Designing a minibinder for a TraR/DksA family transcriptional regulator

The site on this target, a TraR/DksA family transcriptional regulator, poses a problem of mixed chemistry. Its helices display a tryptophan, a methionine and a few aliphatic side chains among lysines, arginines and acidic residues. A binder has to cover the greasy groups while offering partners to the charged groups it shields from water.

The target sequence: MKPEELQKFRELLLKEKRRIWKSLMRIKKVEQKIGDSWQEPKDLEDWAQVSFDEFFKLQVANHELQIVREIDEALKRIEQGKYGLCERCGNLIERERLKLLPWTRLCSKCARLIGG

The starting design, a 94-residue minibinder: SSELAKKLLEAEMKAVEQLVDSEKYSEILYRLNDYLQKFVKGDLEAAKKLAETMKELAKIEDLSEEVRKMFAELAEEVEEYIKEKEEEEAKKSQ

Predicted starting complex, target first:
């Protein structure tokens, strides 16, 4: 893969990482503003339970953080010179697949074999 | 209590804004997020790790001086909170 292409995919990965973190921070900001009018729980155990109800919504956010980890691994593969190679078969991952799923480790064929 | 949690959330947001573009800081951001979530649940061991993580953040030169100071002060506040809770547990044991 040409250095210019690698830089474009690096920028795409960083853009997606920023988008996910910004979404997570926006959710926390809204919850903080709502909580400002809230009656405070009696102690930390009650506060932890109220925060757990709020963090149930953040269970979805923790799934998104798993995607951020995959983005970081893809960025690491760019630095190692391994980006764009299927980890199962060693063939090049399709460019259109990388444009849609820049953190993917597998070409479409191998991804189907694991899924199917 | 609630005020400490608000300060911690603000500090986390600022660290993400300043560090997200560098993958070399991704692990410390994951740790900060994880320990903060567990601290809010009342996990006192996570609170200790949160304080340690914030002390590391206070030394990261890619963070602004303002944010480094925020983390240094918050680490002390979390440590003070831990001490208060450990003293409460010691009284229950008597």

All structures and binding effects described here are computed predictions, not laboratory measurements.

The binder meets the target with its first two helices and the loop between them. Each round mutates the parent sequence, meaning the best design so far, and is compared with it.

Round 1 tries S26H in the second helix, where the binder's Ser26 hydrogen-bonds to target Lys17 and Asp72. Predicted affinity falls sharply, and the parent sequence stays. The model cannot place the variant with confidence. A histidine ring is probably too large for a spot where a small hydroxyl bridges opposite charges.

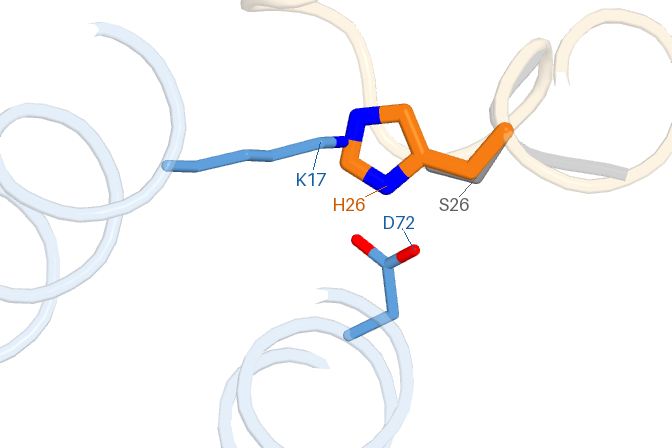
S26H beside target Lys17 and Asp72, with the old side chain gray, the new one orange and target residues blue. Each close-up shows one of several predicted models, with close polar atoms joined by dashes; only those that persist from model to model count as bonds in the text.

Round 2 makes L36V, at a second-helix leucine with no lasting target contact. The variant ranks better and becomes the parent sequence. Val36 only grazes target Lys28, while binder Asn33 gains a backbone hydrogen bond to that lysine. The benefit may be indirect, through a small change in how the helix sits.

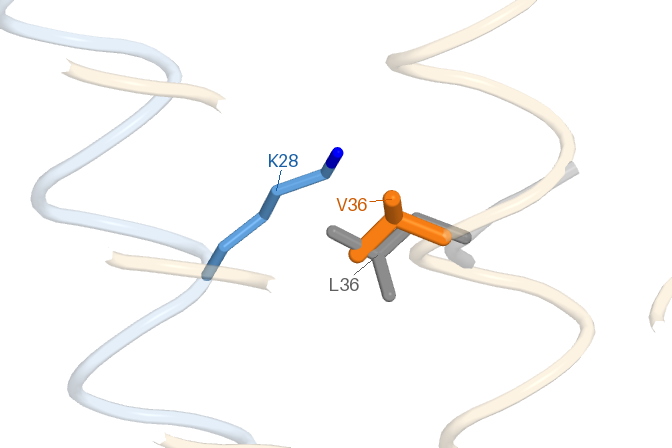
L36V with target Lys28.

In round 3, D21L replaces the binder's loop aspartate, which forms a salt bridge with target Arg18. Computed binding goes down, so the aspartate stays. The leucine rests against target Leu14, but this nonpolar contact apparently does not repay the loss of the charge pair.

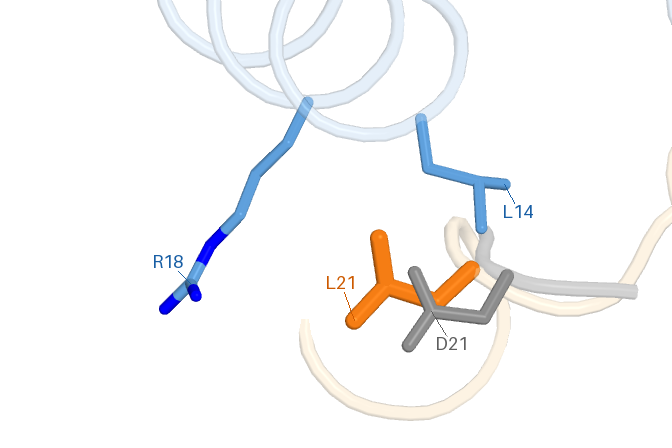
D21L with target Leu14 and Arg18.

Round 4 returns to binder Ser26 with S26A, removing the hydroxyl that bonds to target Lys17 and Asp72. By the model, this variant is far less likely to bind, and it is dropped. No reliable complex emerges. Since alanine is too small to clash, the hydroxyl itself seems to matter, and bulk need not be the whole explanation for the histidine result.

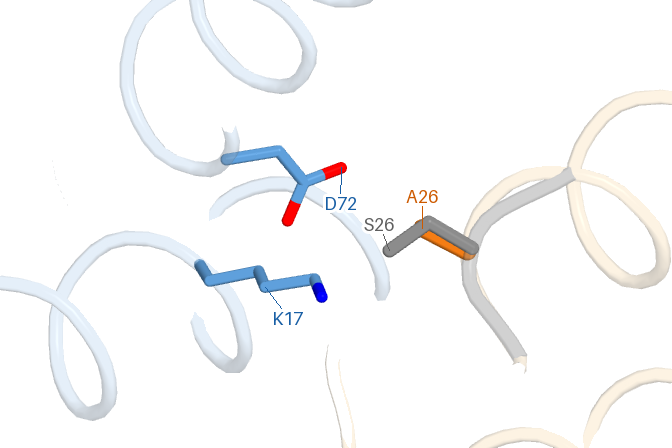
S26A with target Lys17 and Asp72.

Round 5 introduces V40R farther along the second helix, where the valine makes no consistent contact with the target. Predicted affinity rises, and the mutation is carried forward. Arg40 lightly touches target Lys28, Glu31 and Gln32. Its length probably brings a positive charge within range of the glutamate, although such faint contacts leave the reason uncertain.

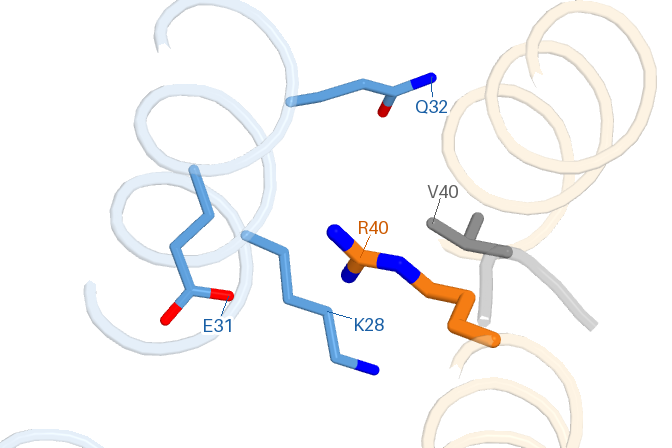
V40R with target Lys28, Glu31 and Gln32.

Round 6 combines A5S, L29F and K41M. Binder Leu29 lies against target Trp21, while binder Ala5 and Lys41 just brush target Gln32 and Glu54, respectively. The combination ranks far worse and is discarded. Its position on the target is uncertain. Phenylalanine may crowd the tryptophan, but its effect cannot be separated from those of the other mutations.

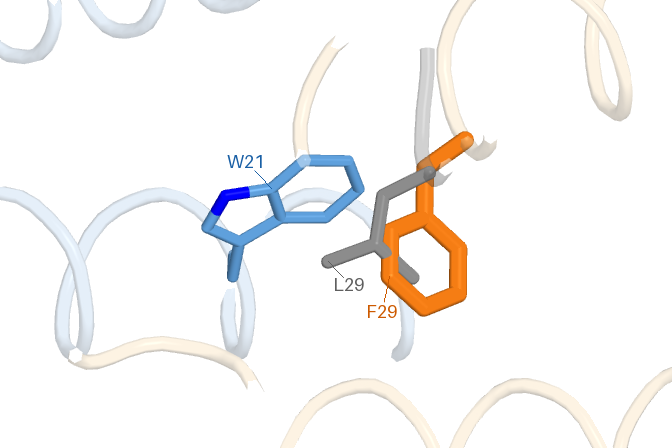
L29F with target Trp21.

Round 7 tests D21W, again replacing the loop aspartate paired with target Arg18. This is expected to hurt binding greatly, and the parent sequence is unchanged. The new tryptophan leans on that arginine, and binder Val16 picks up contact with target Met25. As with leucine, added nonpolar surface seems a poor substitute for a negative charge here.

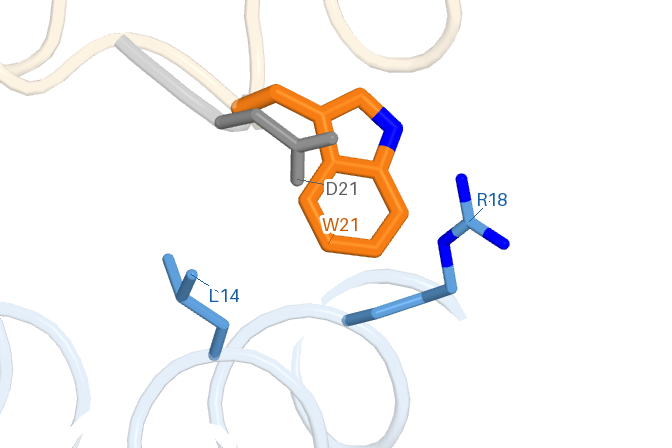
D21W with target Leu14 and Arg18.

Round 8 exchanges aromatic rings in the second helix with Y30W. Binder Tyr30 nestles against target Trp21, Val68 and Arg69, and hydrogen-bonds to target Asp72 and the Val68 backbone. Computed binding goes down steeply, so tyrosine is retained. The replacement still bonds to target Asp72 and touches Val68, Arg69 and now Leu65, but it loses the Trp21 contact and the backbone bond. The position likely depends on tyrosine's particular shape and hydroxyl placement.

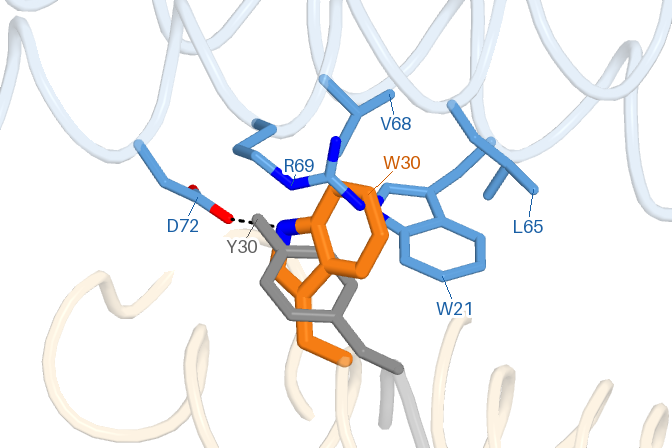
Y30W with target Trp21, Leu65, Val68, Arg69 and Asp72.

Round 9 brings together E12N, V20A and Q37L. Binder Glu12, in the first helix, touches target Met25 and pairs with Lys28, a lysine that binder Gln37 also skims. The loop's Val20 covers target Lys17, Arg18 and Trp21 and makes a backbone hydrogen bond to Lys17. Predicted affinity falls a long way, and none of the mutations is kept. The model finds no dependable arrangement. Losing a charge pair and shrinking a packing side chain could both contribute.

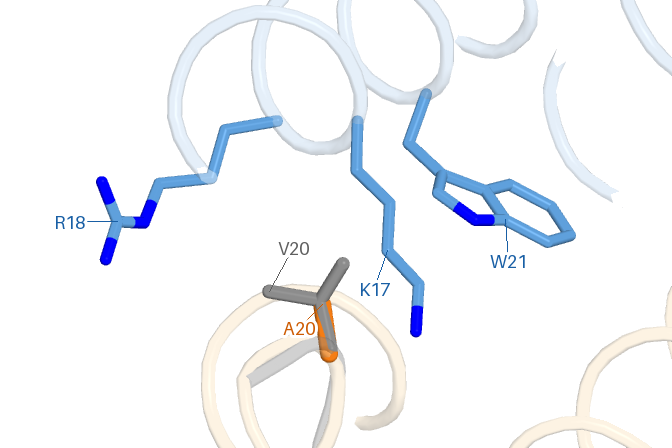
V20A with target Lys17, Arg18 and Trp21.

Round 10 applies V20R, D21G and Y30R. In the parent sequence, Val20 sits against target Lys17, Arg18 and Trp21, Asp21 pairs with target Arg18, and Tyr30 spans target Trp21, Val68, Arg69 and Asp72. The variant is much less likely to bind, by the model, and is set aside. It has no trustworthy bound structure. Adding arginines and removing an acid beside a basic surface plausibly causes repulsion, though no single mutation can be blamed.

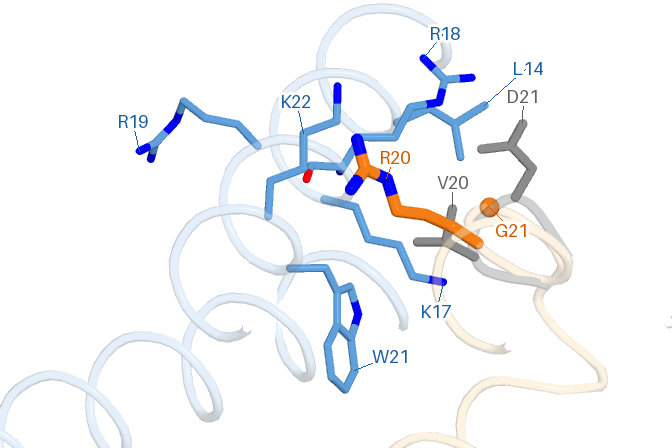
V20R and D21G with nearby target residues, including Lys17, Arg18 and Trp21.

Round 11 makes Q37M, at the second-helix glutamine that skims target Lys28. The variant ranks about the same, and the parent sequence stands. Methionine finds no stable contact, which suggests that the glutamine's light touch contributes little.

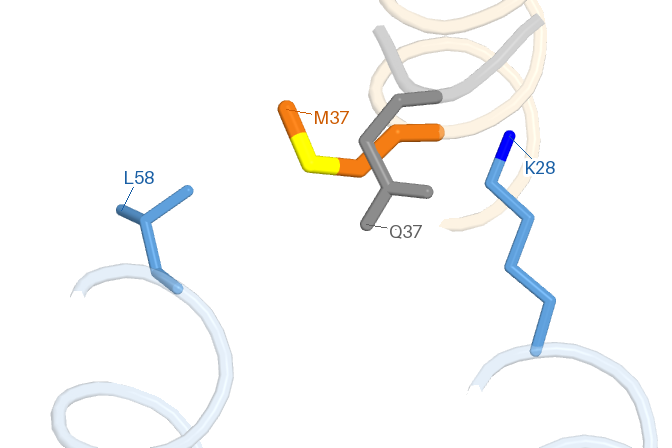
Q37M with target Lys28 and Leu58.

Round 12 pairs A5S with Y30S. Binder Ala5 scarcely reaches target Gln32, whereas Tyr30 engages target Trp21, Val68, Arg69 and Asp72. The pair is expected to hurt binding severely and is not adopted. The model cannot settle the binder on the target. Serine keeps a hydroxyl but lacks the ring's surface and reach, making Y30S the likelier cause, although A5S has not been tested alone.

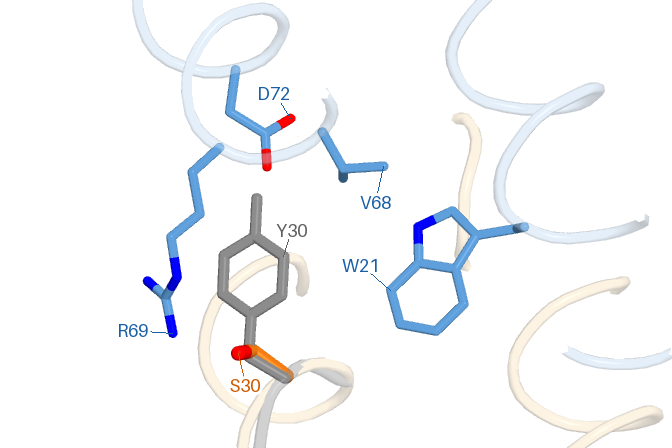
Y30S with target Trp21, Val68, Arg69 and Asp72.

Round 13 tries K6R in the first helix, where the lysine rests on target Gln32. Predicted affinity is essentially unchanged, so lysine remains. Arg6 forms a salt bridge with target Asp36. Lysine makes the same pairing in the starting design, so the two positive side chains may be largely interchangeable here.

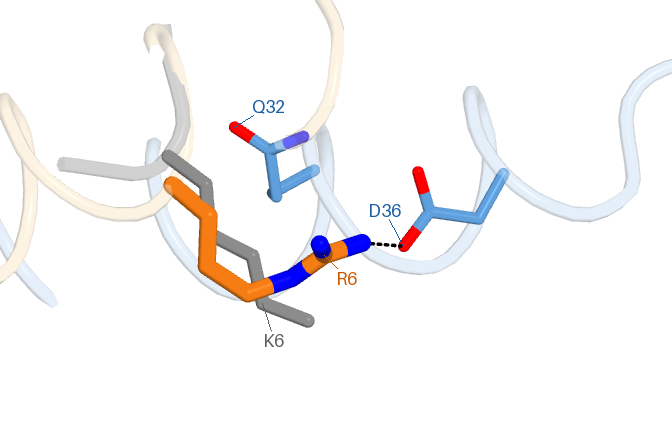
K6R with target Gln32 and Asp36.

Round 14 combines M13A and Q37N. Binder Met13, in the first helix, lies against target Met25, and Gln37 has only its glancing contact with target Lys28. Computed binding goes up, and both mutations enter the parent sequence. Ala13 still touches the target methionine, while Asn37 hydrogen-bonds to the lysine. Elsewhere, binder Glu23 gains a salt bridge with target Arg10, and binder Lys6 and Leu9 lose contact with target Gln32 and Lys29, respectively. A closer fit around alanine or the better-placed amide could explain the gain.

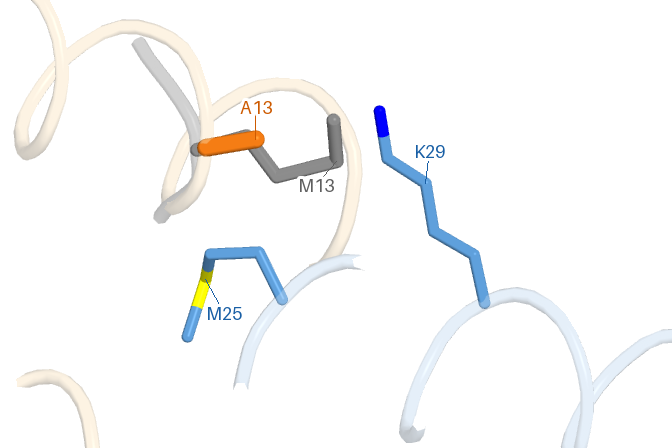
M13A with target Met25 and Lys29.

Round 15 makes E23D and R40H. Binder Glu23, early in the second helix, pairs with target Arg10 and touches Leu75, but also lies near the negative charge of target Glu79. Binder Arg40 now hydrogen-bonds to target Gln32. This variant ranks much worse and is dropped. Asp23 retains only the unfavorable approach to target Glu79, and His40 has no persistent contact. Both shorter side chains seem to fall short of their partners, and either could account for the loss.

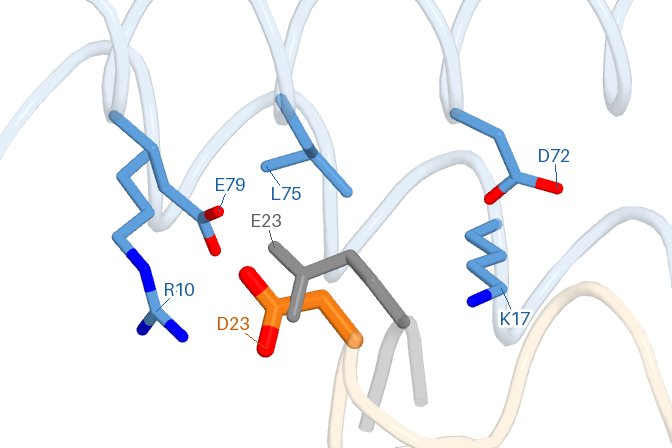
E23D with target Arg10, Lys17, Asp72, Leu75 and Glu79.

Round 16 tests L29F with N33M in the second helix. Binder Leu29 and Asn33 both press against target Trp21, and the asparagine also hydrogen-bonds to target Lys28. Predicted affinity falls heavily, leaving the parent sequence as it is. No convincing complex is predicted. Both variants containing L29F fare this way, which fits crowding at the tryptophan without proving it, since here the asparagine's amide is lost too.

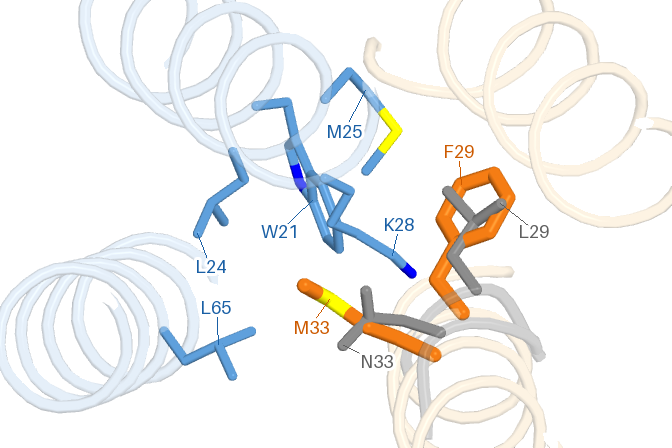
N33M and L29F with target Trp21, Leu24, Met25, Lys28 and Leu65.

Round 17 introduces L9I, E10D and E23Q. Binder Leu9 contacts target Lys28 and Gln32, binder Glu10 has no regular partner, and binder Glu23 sits among target Arg10, Leu75 and Glu79. The set is expected to help binding and is carried forward. Ile9 adds contact with target Lys29, which Asp10 also grazes. Gln23 gives up the salt bridge but hydrogen-bonds to target Lys17 and to the side chain and backbone of Asp72, while lying against Asp72 and Leu75. A neutral amide plausibly relieves repulsion and donates hydrogen bonds that glutamate cannot, though the first-helix mutations may share the credit.

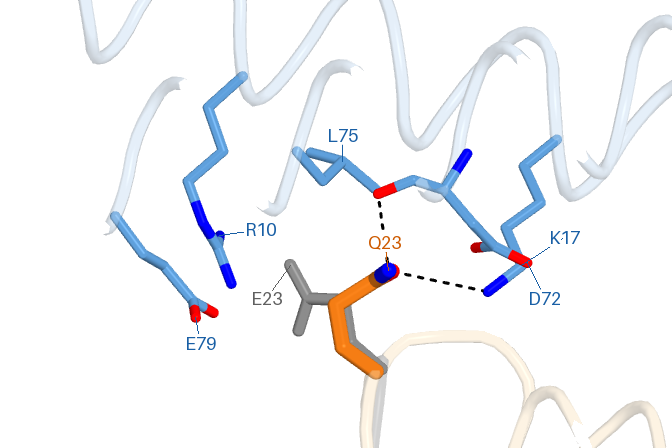
E23Q with target Arg10, Lys17, Asp72, Leu75 and Glu79.

Round 18 makes V20F in the loop, where valine fits against target Lys17, Arg18 and Trp21. Computed binding goes down by a wide margin, and valine stays. Phe20 keeps the backbone hydrogen bond to target Lys17 but packs only against Arg18, and binder Leu29 also loses touch with target Trp21. The larger ring probably pushes the binder away from that tryptophan.

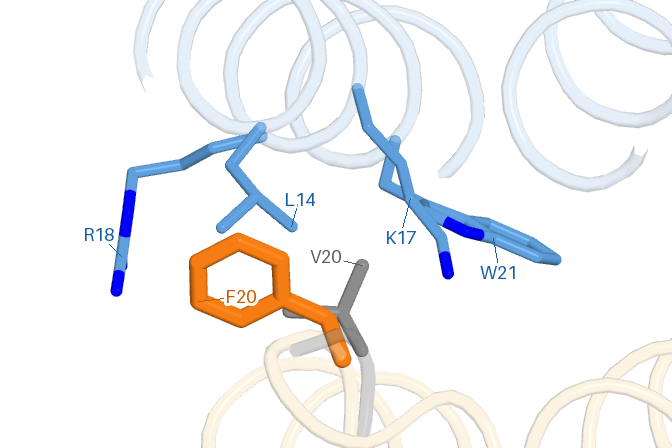
V20F with target Leu14, Lys17, Arg18 and Trp21.

The best design overall is the one from round 17, carrying L9I, E10D, M13A, E23Q, L36V, Q37N and V40R. It ranks far better than the start, and its interface is predicted with confidence.

Its sequence: SSELAKKLIDAEAKAVEQLVDSQKYSEILYRLNDYVNKFRKGDLEAAKKLAETMKELAKIEDLSEEVRKMFAELAEEVEEYIKEKEEEEAKKSQ

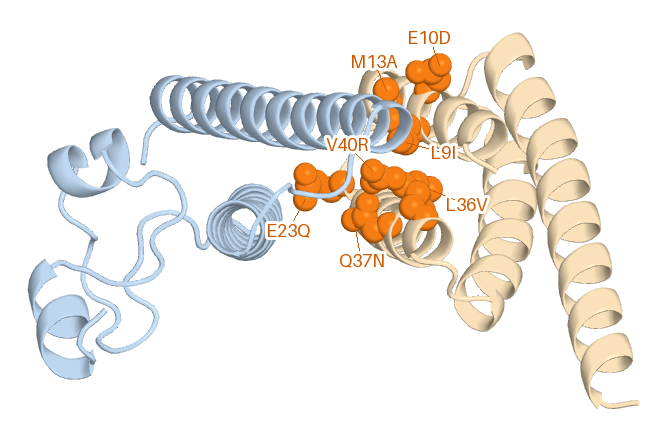
The final complex, with the target pale blue, the binder pale orange and side chains that differ from the start as orange spheres.

The predictions favor a binder that fits closely around target Trp21, using its own Val16, Val20, Leu29, Tyr30 and Asn33. Extra bulk is unwelcome there: larger aromatic side chains at binder positions 20 and 30 each lower predicted affinity sharply, and phenylalanine at 29 is suspect. Beside this patch, the predictions favor neutral hydrogen-bonding groups facing target Lys17 and Asp72, most clearly serine at binder position 26 and, on evidence from combined mutations, glutamine at 23, where an acid would sit near target Glu79.

Around that core, the favored binder complements the target's charges. It keeps aspartate at position 21 for target Arg18, avoiding hydrophobic replacements, and offers Glu12 to target Lys28, Arg40 to target Glu31, and lysine or arginine at 6 to target Asp36. Its asparagines at 33 and 37 give target Lys28 polar partners, a small side chain suffices at 13, and valine is preferred to leucine at 36.